# Side-chain swaps in a minibinder for a peptidase C39 protein

The target is a bacterial peptidase C39 domain-containing protein.

Target sequence: MTPSPHLMLHIALCGALLAPHSAHALDLAGVGRVNVPVTSLKDIKFQRTLRQQYDYSCGAAALATLLSHHYQTPTPEQDVFQQMYASGDQAKIHKEGFSLLDMQRFLATRGFRADGFKLPIEKLIAEKLPAIVLITDRGFNHFVVIKGAEDGRILIGDPSTGNRVVSMERFQEIWRNKILFVIHSHKDQVAFNTPEDWRGAPRAPLGTGMHQDQLSATLPKFGPGDF

Starting minibinder: SEEEENRRALRRIVEEIEEILRRLERLERQEGITDYERKAVEKGIMDSKMLKFITQHELKKEKTDPETVEGFARNFRQLLRYAEAIFERLE

Structure prediction before any mutation:
Amino acid sequence: MTPSPHLMLHIALCGALLAPHSAHALDLAGVGRVNVPVTSLKDIKFQRTLRQQYDYSCGAAALATLLSHHYQTPTPEQDVFQQMYASGDQAKIHKEGFSLLDMQRFLATRGFRADGFKLPIEKLIAEKLPAIVLITDRGFNHFVVIKGAEDGRILIGDPSTGNRVVSMERFQEIWRNKILFVIHSHKDQVAFNTPEDWRGAPRAPLGTGMHQDQLSATLPKFGPGDF
Amino acid sequence: SEEEENRRALRRIVEEIEEILRRLERLERQEGITDYERKAVEKGIMDSKMLKFITQHELKKEKTDPETVEGFARNFRQLLRYAEAIFERLE
């Protein structure tokens, strides 16, 4: 009696599906094993509501972070926003948010050359360059800055939540379009993978980013400027 | 006219944002709120100022763009939901 190919494939798919969403951890720990801090359900709902709002300005925030923190070019977010909006396709910006073209055009006015690249993130890490990427979380897209990488972990500057660490596996799940938006001029002034940025990022108790979503629910680790 | 209606809608949006700003700025000065709540209020103030700026920028144009006006209304409703969550919690 041979197992059907459908049954074997189903078992393998179930195992793969459980790994990406912490379903494995939920199966092991159960809801009752979680020692939730004294954070009310009302607080959790409030935080969730604030995170899930569309933020049409996040492209400006990501770009201001890139210039100010990684290229020694202090650039207020408000100035980036106002300039990109005034010179961009405003109807499209209202509908879709800022684009990488909006960002590229802004950078050109400041003497920076930037382009989107479809390259593996390992190439970016080897070049020691920060990048802006578009991530998707629960159907909500927003721009974040890749600030560093170490030991299979990615350090992300998220305009909504601050610096945080995610596993490479989790990053590949949320990074759908595989575009790295990179400043490829001014490389002599770039900062990447700095100890200061790593010290500012919350760490999971087990030191892995793959528990971050679960631990964020029990350890509210929202950085400055998130809310 | 359609242009007059669009301008009335944009002016109304500015007035509503100014009221949201007044309430958020009052909450910003409030004692006893957590650091998390304070950061949420600060973000609301920043988003309100940005939306006010772009709405006033559209009003300065000789003629408004109807597709842009719909975008302002959508963005205002999103700001309002954000601000209302704060007001419900802190007021």

Every structure and binding outcome here comes from prediction, and none has been measured.

## The two contact helices

Problem: What does swapping histidine 57 to methionine do in the binder's helix 2?

Solution: Predicted affinity stays about the same. His57 only grazes the target's Tyr85 and Gln90, whereas methionine rests against its Tyr85 and Ala86. The binder also shifts, and its Met50 loses contact with target Gln78, so gain and loss may cancel. The starting design remains the incumbent, the one to beat.

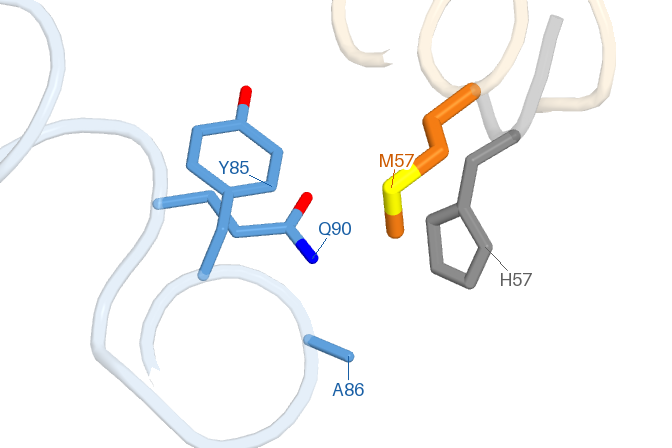
Histidine 57 to methionine, with the old side chain in gray, the new one in orange, and target Tyr85, Ala86 and Gln90 in blue. Only one of the repeated predictions is pictured each time, with dashes for its possible hydrogen bonds; the discussion ignores those that don't recur across predictions.

Problem: In helix 3, how does the binder respond to changing its glutamine 78 to valine?

Solution: The swap is predicted to impair binding and is dropped. Glutamine lies against target Tyr54, but the valine design cannot be placed reliably on the target, so its contacts are unknown. Valine is nonpolar and branches next to the backbone, which tends to disfavor a helix. Either property could be responsible.

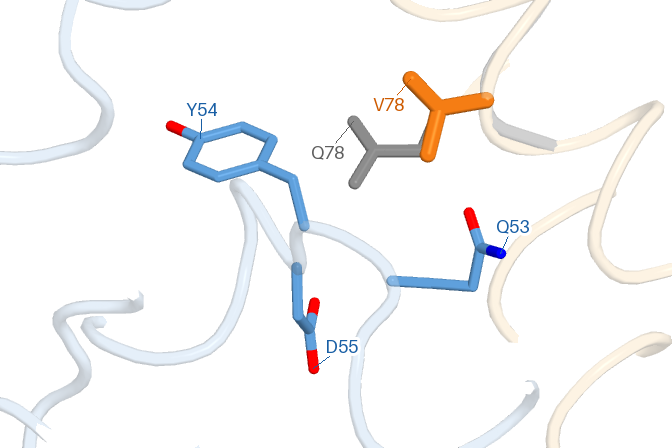
Glutamine 78 to valine, overlaid on the earlier design's pose beside target Gln53, Tyr54 and Asp55.

Problem: What follows from swapping phenylalanine 53 to glutamine in helix 2?

Solution: Predicted affinity is far lower, and the incumbent stands. The binder's Phe53 sits against target Gln82, while the glutamine design has no trustworthy bound position. A flexible, polar side chain is probably a poor substitute for the ring's broad hydrophobic surface.

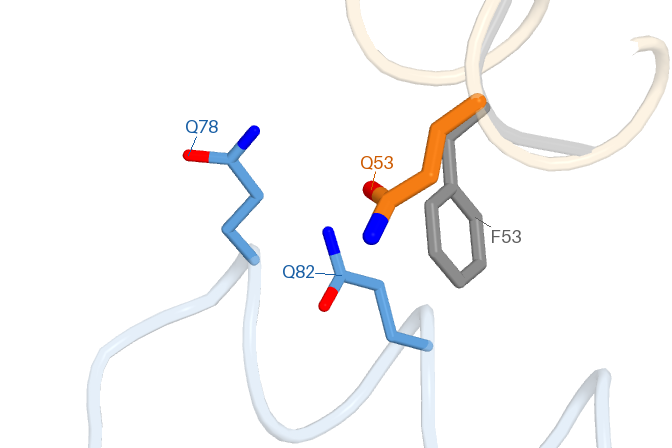
Phenylalanine 53 to glutamine, overlaid on the earlier design's pose near target Gln78 and Gln82.

Problem: What if the binder changes glutamine 78 to glutamate?

Solution: The design is roughly level with the incumbent and is not kept. Glutamate has nearly the shape of glutamine and still leans on target Tyr54. As the binder moves, its His57 meets target Tyr85, while its Met46 and Met50 leave the target's own Gln78. Binder position 78 seems to accept a charge more readily than it accepts valine.

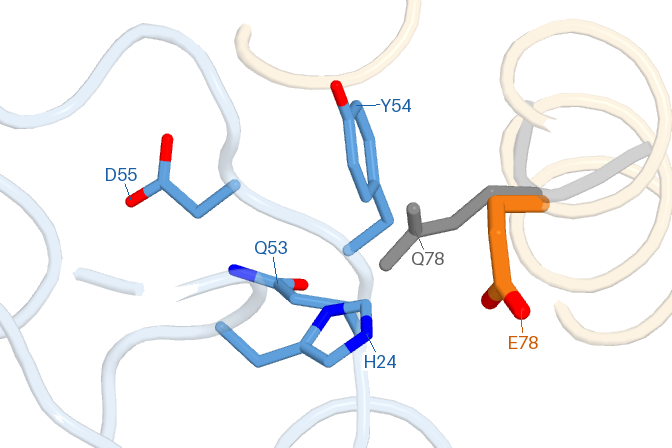
Glutamine 78 to glutamate, with target His24, Gln53, Tyr54 and Asp55.

## Along helix 2

Problem: How does the design fare on swapping methionine 50 to asparagine?

Solution: The modelled interaction gets stronger, making this the new incumbent. Methionine spans the target's Glu77, Gln78 and Phe81, and the shorter asparagine touches only Phe81. The binder resettles, bringing its Met46 against target Glu77 and its Lys49 against target Gln78. A smaller residue may help here by giving its neighbors room to engage.

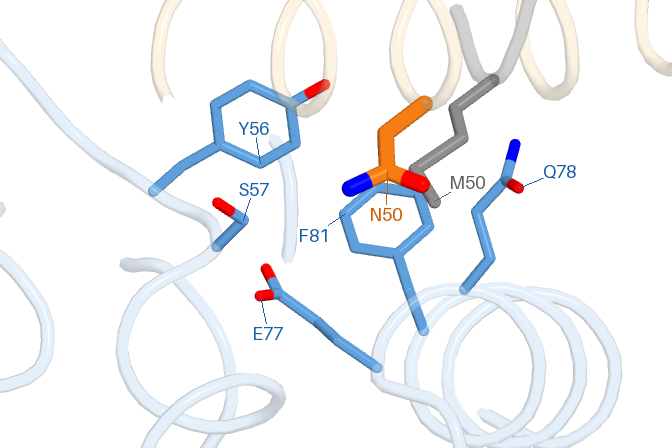
Methionine 50 to asparagine, with target residues including Glu77, Gln78 and Phe81.

Problem: With Asn50 in place, what comes of changing tyrosine 36 to phenylalanine?

Solution: Predicted affinity is higher, and the swap is carried forward. Both rings nestle against target Phe46, Gln47 and Leu50, a partly hydrophobic patch that may prefer a ring without a hydroxyl. The benefit could also arise at a distance, since the pose adjusts and binder Asn75 now touches target His94 and hydrogen-bonds to its backbone.

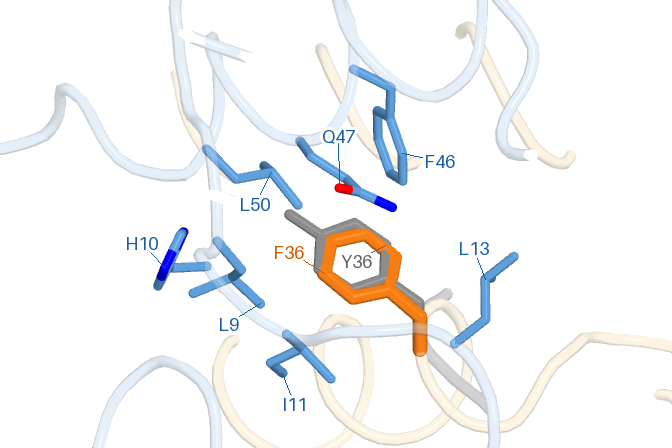
Tyrosine 36 to phenylalanine, with target residues including Phe46, Gln47 and Leu50.

Problem: What is the effect of swapping aspartate 47 to histidine?

Solution: Predicted binding hardly changes, so Asp47 stays. The aspartate sits near the target's Asp55 and Glu77, which share its negative charge. Histidine removes that pairing and rests on Asp55 in a shifted pose. That looks favorable, and the contacts do not explain why it brings no gain.

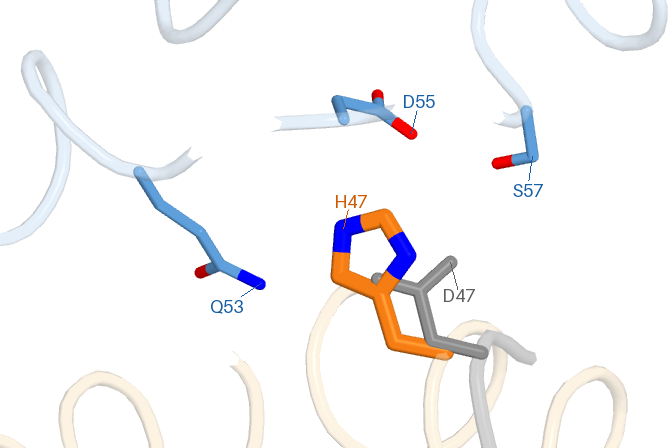
Aspartate 47 to histidine, beside target Gln53, Asp55 and Ser57.

Problem: What happens when methionine 46 to lysine is combined with isoleucine 54 to alanine?

Solution: The pair is predicted to improve binding, and both swaps join the incumbent. Where Met46 lay against target Glu77 and Gln78, lysine forms a salt bridge with Glu77. Ala54 keeps isoleucine's contacts with target Phe81 and Tyr85 using less bulk. The binder repositions so that its Phe53 reaches target Phe81 and its His57 meets target Tyr85 and Ala86, though its Asn75 no longer presses on target His94. Charge pairing and a closer fit are both plausible causes, and neither swap can be credited alone.

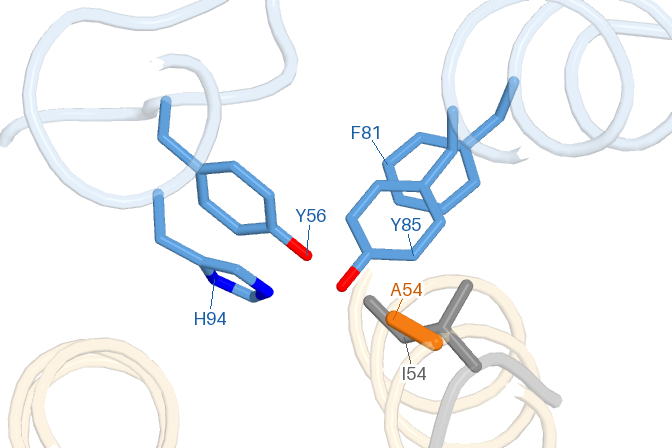
Isoleucine 54 to alanine, among target Tyr56, Phe81, Tyr85 and His94.

## Charged and aromatic sites on both helices

Problem: Where do alanine 54 to methionine in helix 2 and arginine 89 to lysine in helix 3 leave the design?

Solution: The modelled interaction gets weaker, and neither swap is retained. Lys89 preserves arginine's salt bridge to target Asp43 and its contact with target Phe46. Met54 reaches beyond the target's Phe81 and Tyr85 to Tyr56 and His94, and binder His57 gains a hydrogen bond to target Gln90. However, the shifted pose separates binder Lys43 from target Asp55 and Ser160, breaking a salt bridge. Bulk at position 54 may be displacing the helix, although a cost from Lys89 cannot be excluded.

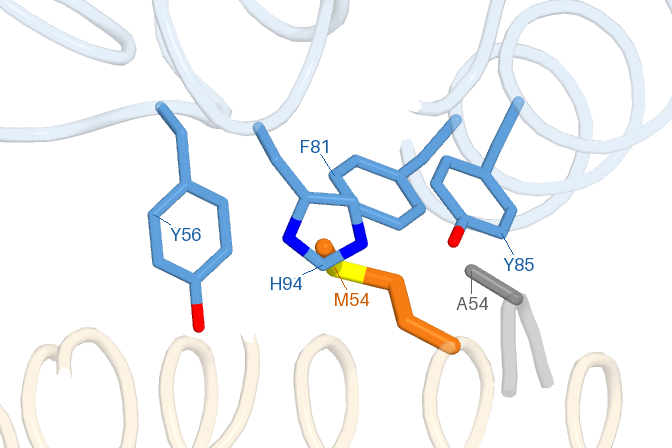
Alanine 54 to methionine, among target Tyr56, Phe81, Tyr85 and His94.

Problem: How does swapping lysine 49 to glutamine in helix 2 compare?

Solution: It is about even by the score, and Lys49 remains. Simple contact with target Gln78 becomes a hydrogen bond, and binder Arg89 adds packing against target Asp43. The new bond may be worth little because both glutamines could otherwise bond with water.

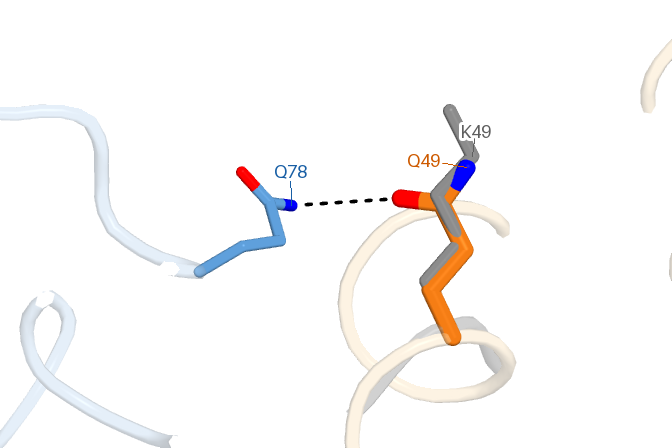
Lysine 49 to glutamine, next to target Gln78.

Problem: What does changing phenylalanine 53 to histidine do?

Solution: The modelled interaction gets much weaker, so the incumbent keeps Phe53. Phenylalanine lies against target Phe81 and Gln82, whereas histidine finds no lasting partner. The pose changes, binder His57 leaves target Ala86, and binder Thr68 loses its hydrogen bond to the backbone of target Ala91. Together with the glutamine result, this suggests that the site needs a large hydrophobic group, which a smaller, polar ring cannot supply.

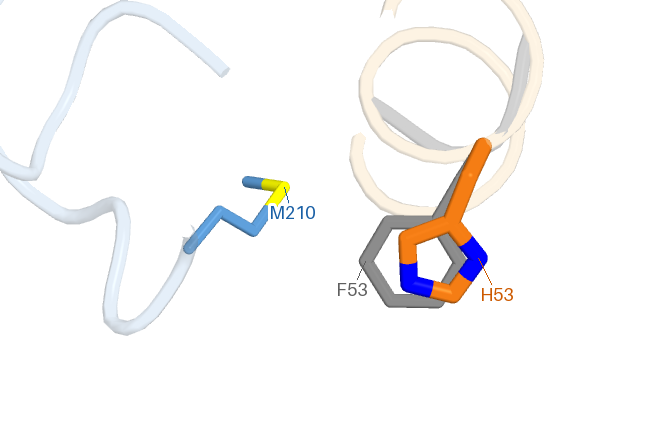
Phenylalanine 53 to histidine, with the old binder overlaid on the new pose and target Met210 drawn.

Problem: What about swapping alanine 73 to serine in helix 3?

Solution: Predicted affinity is essentially unchanged, as is the incumbent. Neither side chain makes a consistent contact with the target, which probably explains the indifference.

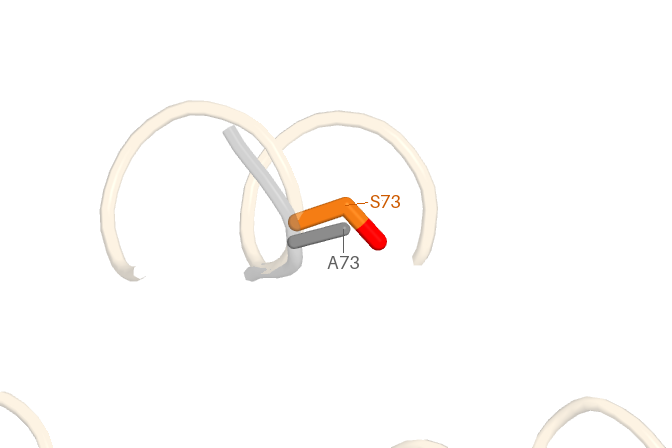
Alanine 73 to serine, with no target residue near enough to draw.

Problem: How do lysine 43 to alanine and aspartate 47 to tyrosine perform together in helix 2?

Solution: This design is inferior by the score and is set aside. Tyr47 replaces the like-charge pairing with packing against target Asp55 and Tyr56. Ala43, however, gives up lysine's salt bridge to target Asp55 and its contact with target Ser160. As the binder moves, its Lys49 leaves target Gln78 and its Asn75 settles back against target His94. The missing salt bridge is a reasonable suspect, but neither swap is tested alone.

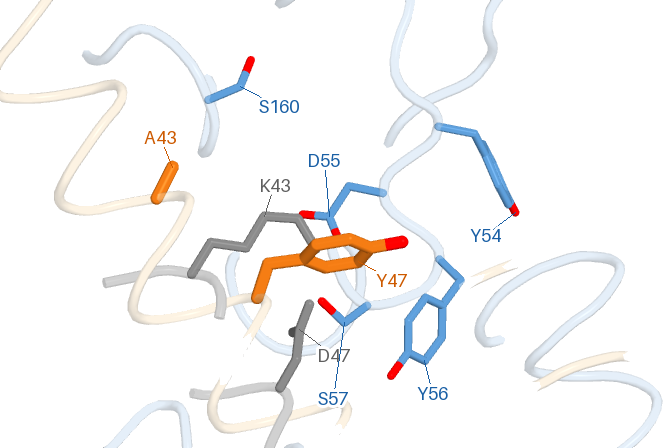
Lysine 43 to alanine and aspartate 47 to tyrosine, with target residues including Asp55, Tyr56 and Ser160.

## Along helix 3

Problem: What results from swapping phenylalanine 72 to isoleucine?

Solution: Predicted affinity is higher, and this design becomes the incumbent. Isoleucine touches target His94, just as phenylalanine does, while binder Phe53 gains a contact with target Tyr85. The more compact residue may let that ring fit more snugly.

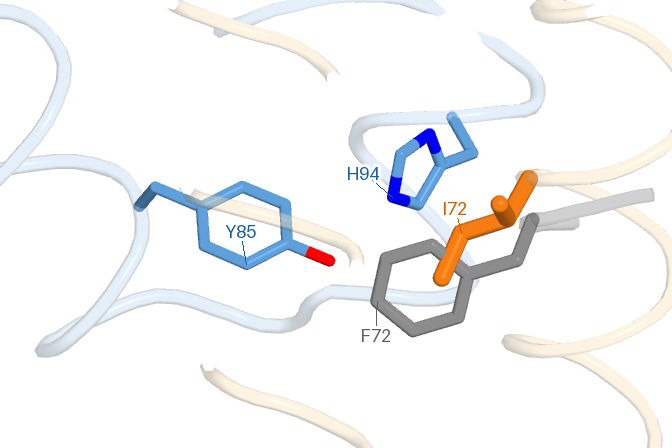
Phenylalanine 72 to isoleucine, beside target Tyr85 and His94.

Problem: How does the binder take to changing its glutamine 78 to asparagine?

Solution: The modelled interaction holds steady, and glutamine stays. In this incumbent, binder Gln78 only brushes target Gln53 and Tyr54, and asparagine does likewise. Shortening a polar side chain apparently costs little at such a loose contact.

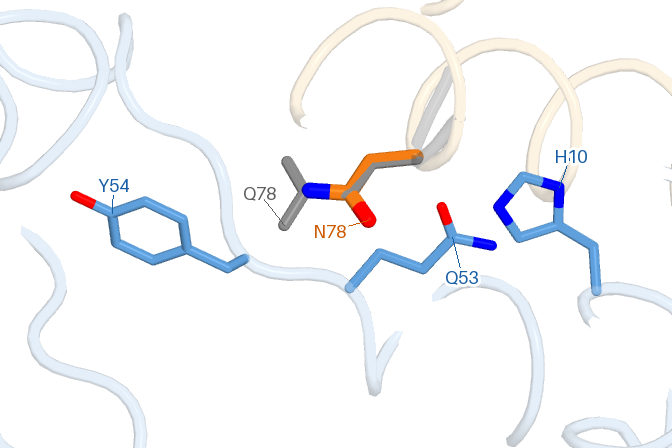
Glutamine 78 to asparagine, with the old binder overlaid on the new pose near target His10, Gln53 and Tyr54.

Problem: What happens on swapping tyrosine 82 to tryptophan?

Solution: Predicted binding is much the same, so Tyr82 is retained. Either ring lies against target Leu50 and Gln53, and the larger one picks up no new partner.

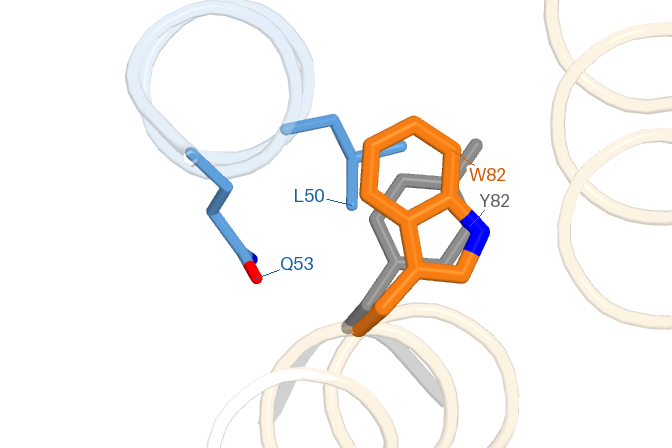
Tyrosine 82 to tryptophan, with target Leu50 and Gln53.

## The whole interface

The best design of the series carries Phe36, Lys46, Asn50, Ala54 and Ile72. It is far superior to the start by the score, and its interface is predicted with confidence.

Final sequence: SEEEENRRALRRIVEEIEEILRRLERLERQEGITDFERKAVEKGIKDSKNLKFATQHELKKEKTDPETVEGIARNFRQLLRYAEAIFERLE

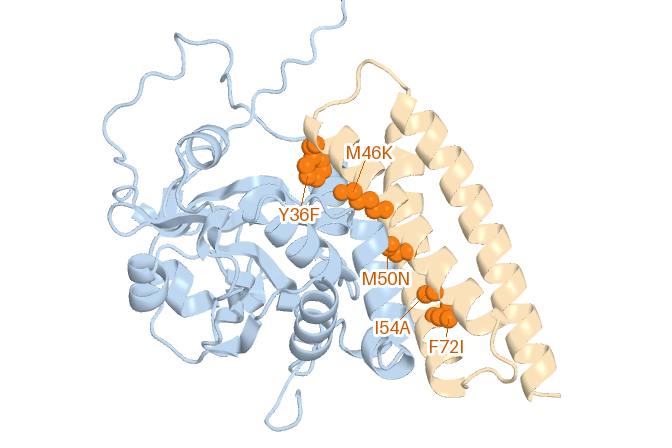
The final complex, with the target in pale blue, the binder in pale orange, and side chains that differ from the start as orange spheres.

The predictions favor a hydrophobic ring at binder position 53, set against the target's Phe81, Gln82 and Tyr85. Around it they prefer smaller side chains than the start has: asparagine at 50, isoleucine at 72 and, on evidence from paired swaps only, alanine at 54. At the target's Leu50 patch, they favor phenylalanine over tyrosine at binder position 36 and accept tyrosine or tryptophan at 82.

The preferred model also meets the target's acids with positive charges, pairing binder Lys43, Lys46 and Arg89 with Asp55, Glu77 and Asp43 respectively, though no design isolates these bridges. Binder Lys61, Thr68 and Asn75 supply hydrogen bonds to target Gln90, Ala91 and His94.

Above all, the predictions argue against polar replacements for binder Phe53. They also disfavor valine at 78 and, less certainly, bulk at 54 or the loss of Lys43. Extra contacts at a single position often bring no predicted gain, and the favored swaps tend to be those that help other binder residues settle onto the target.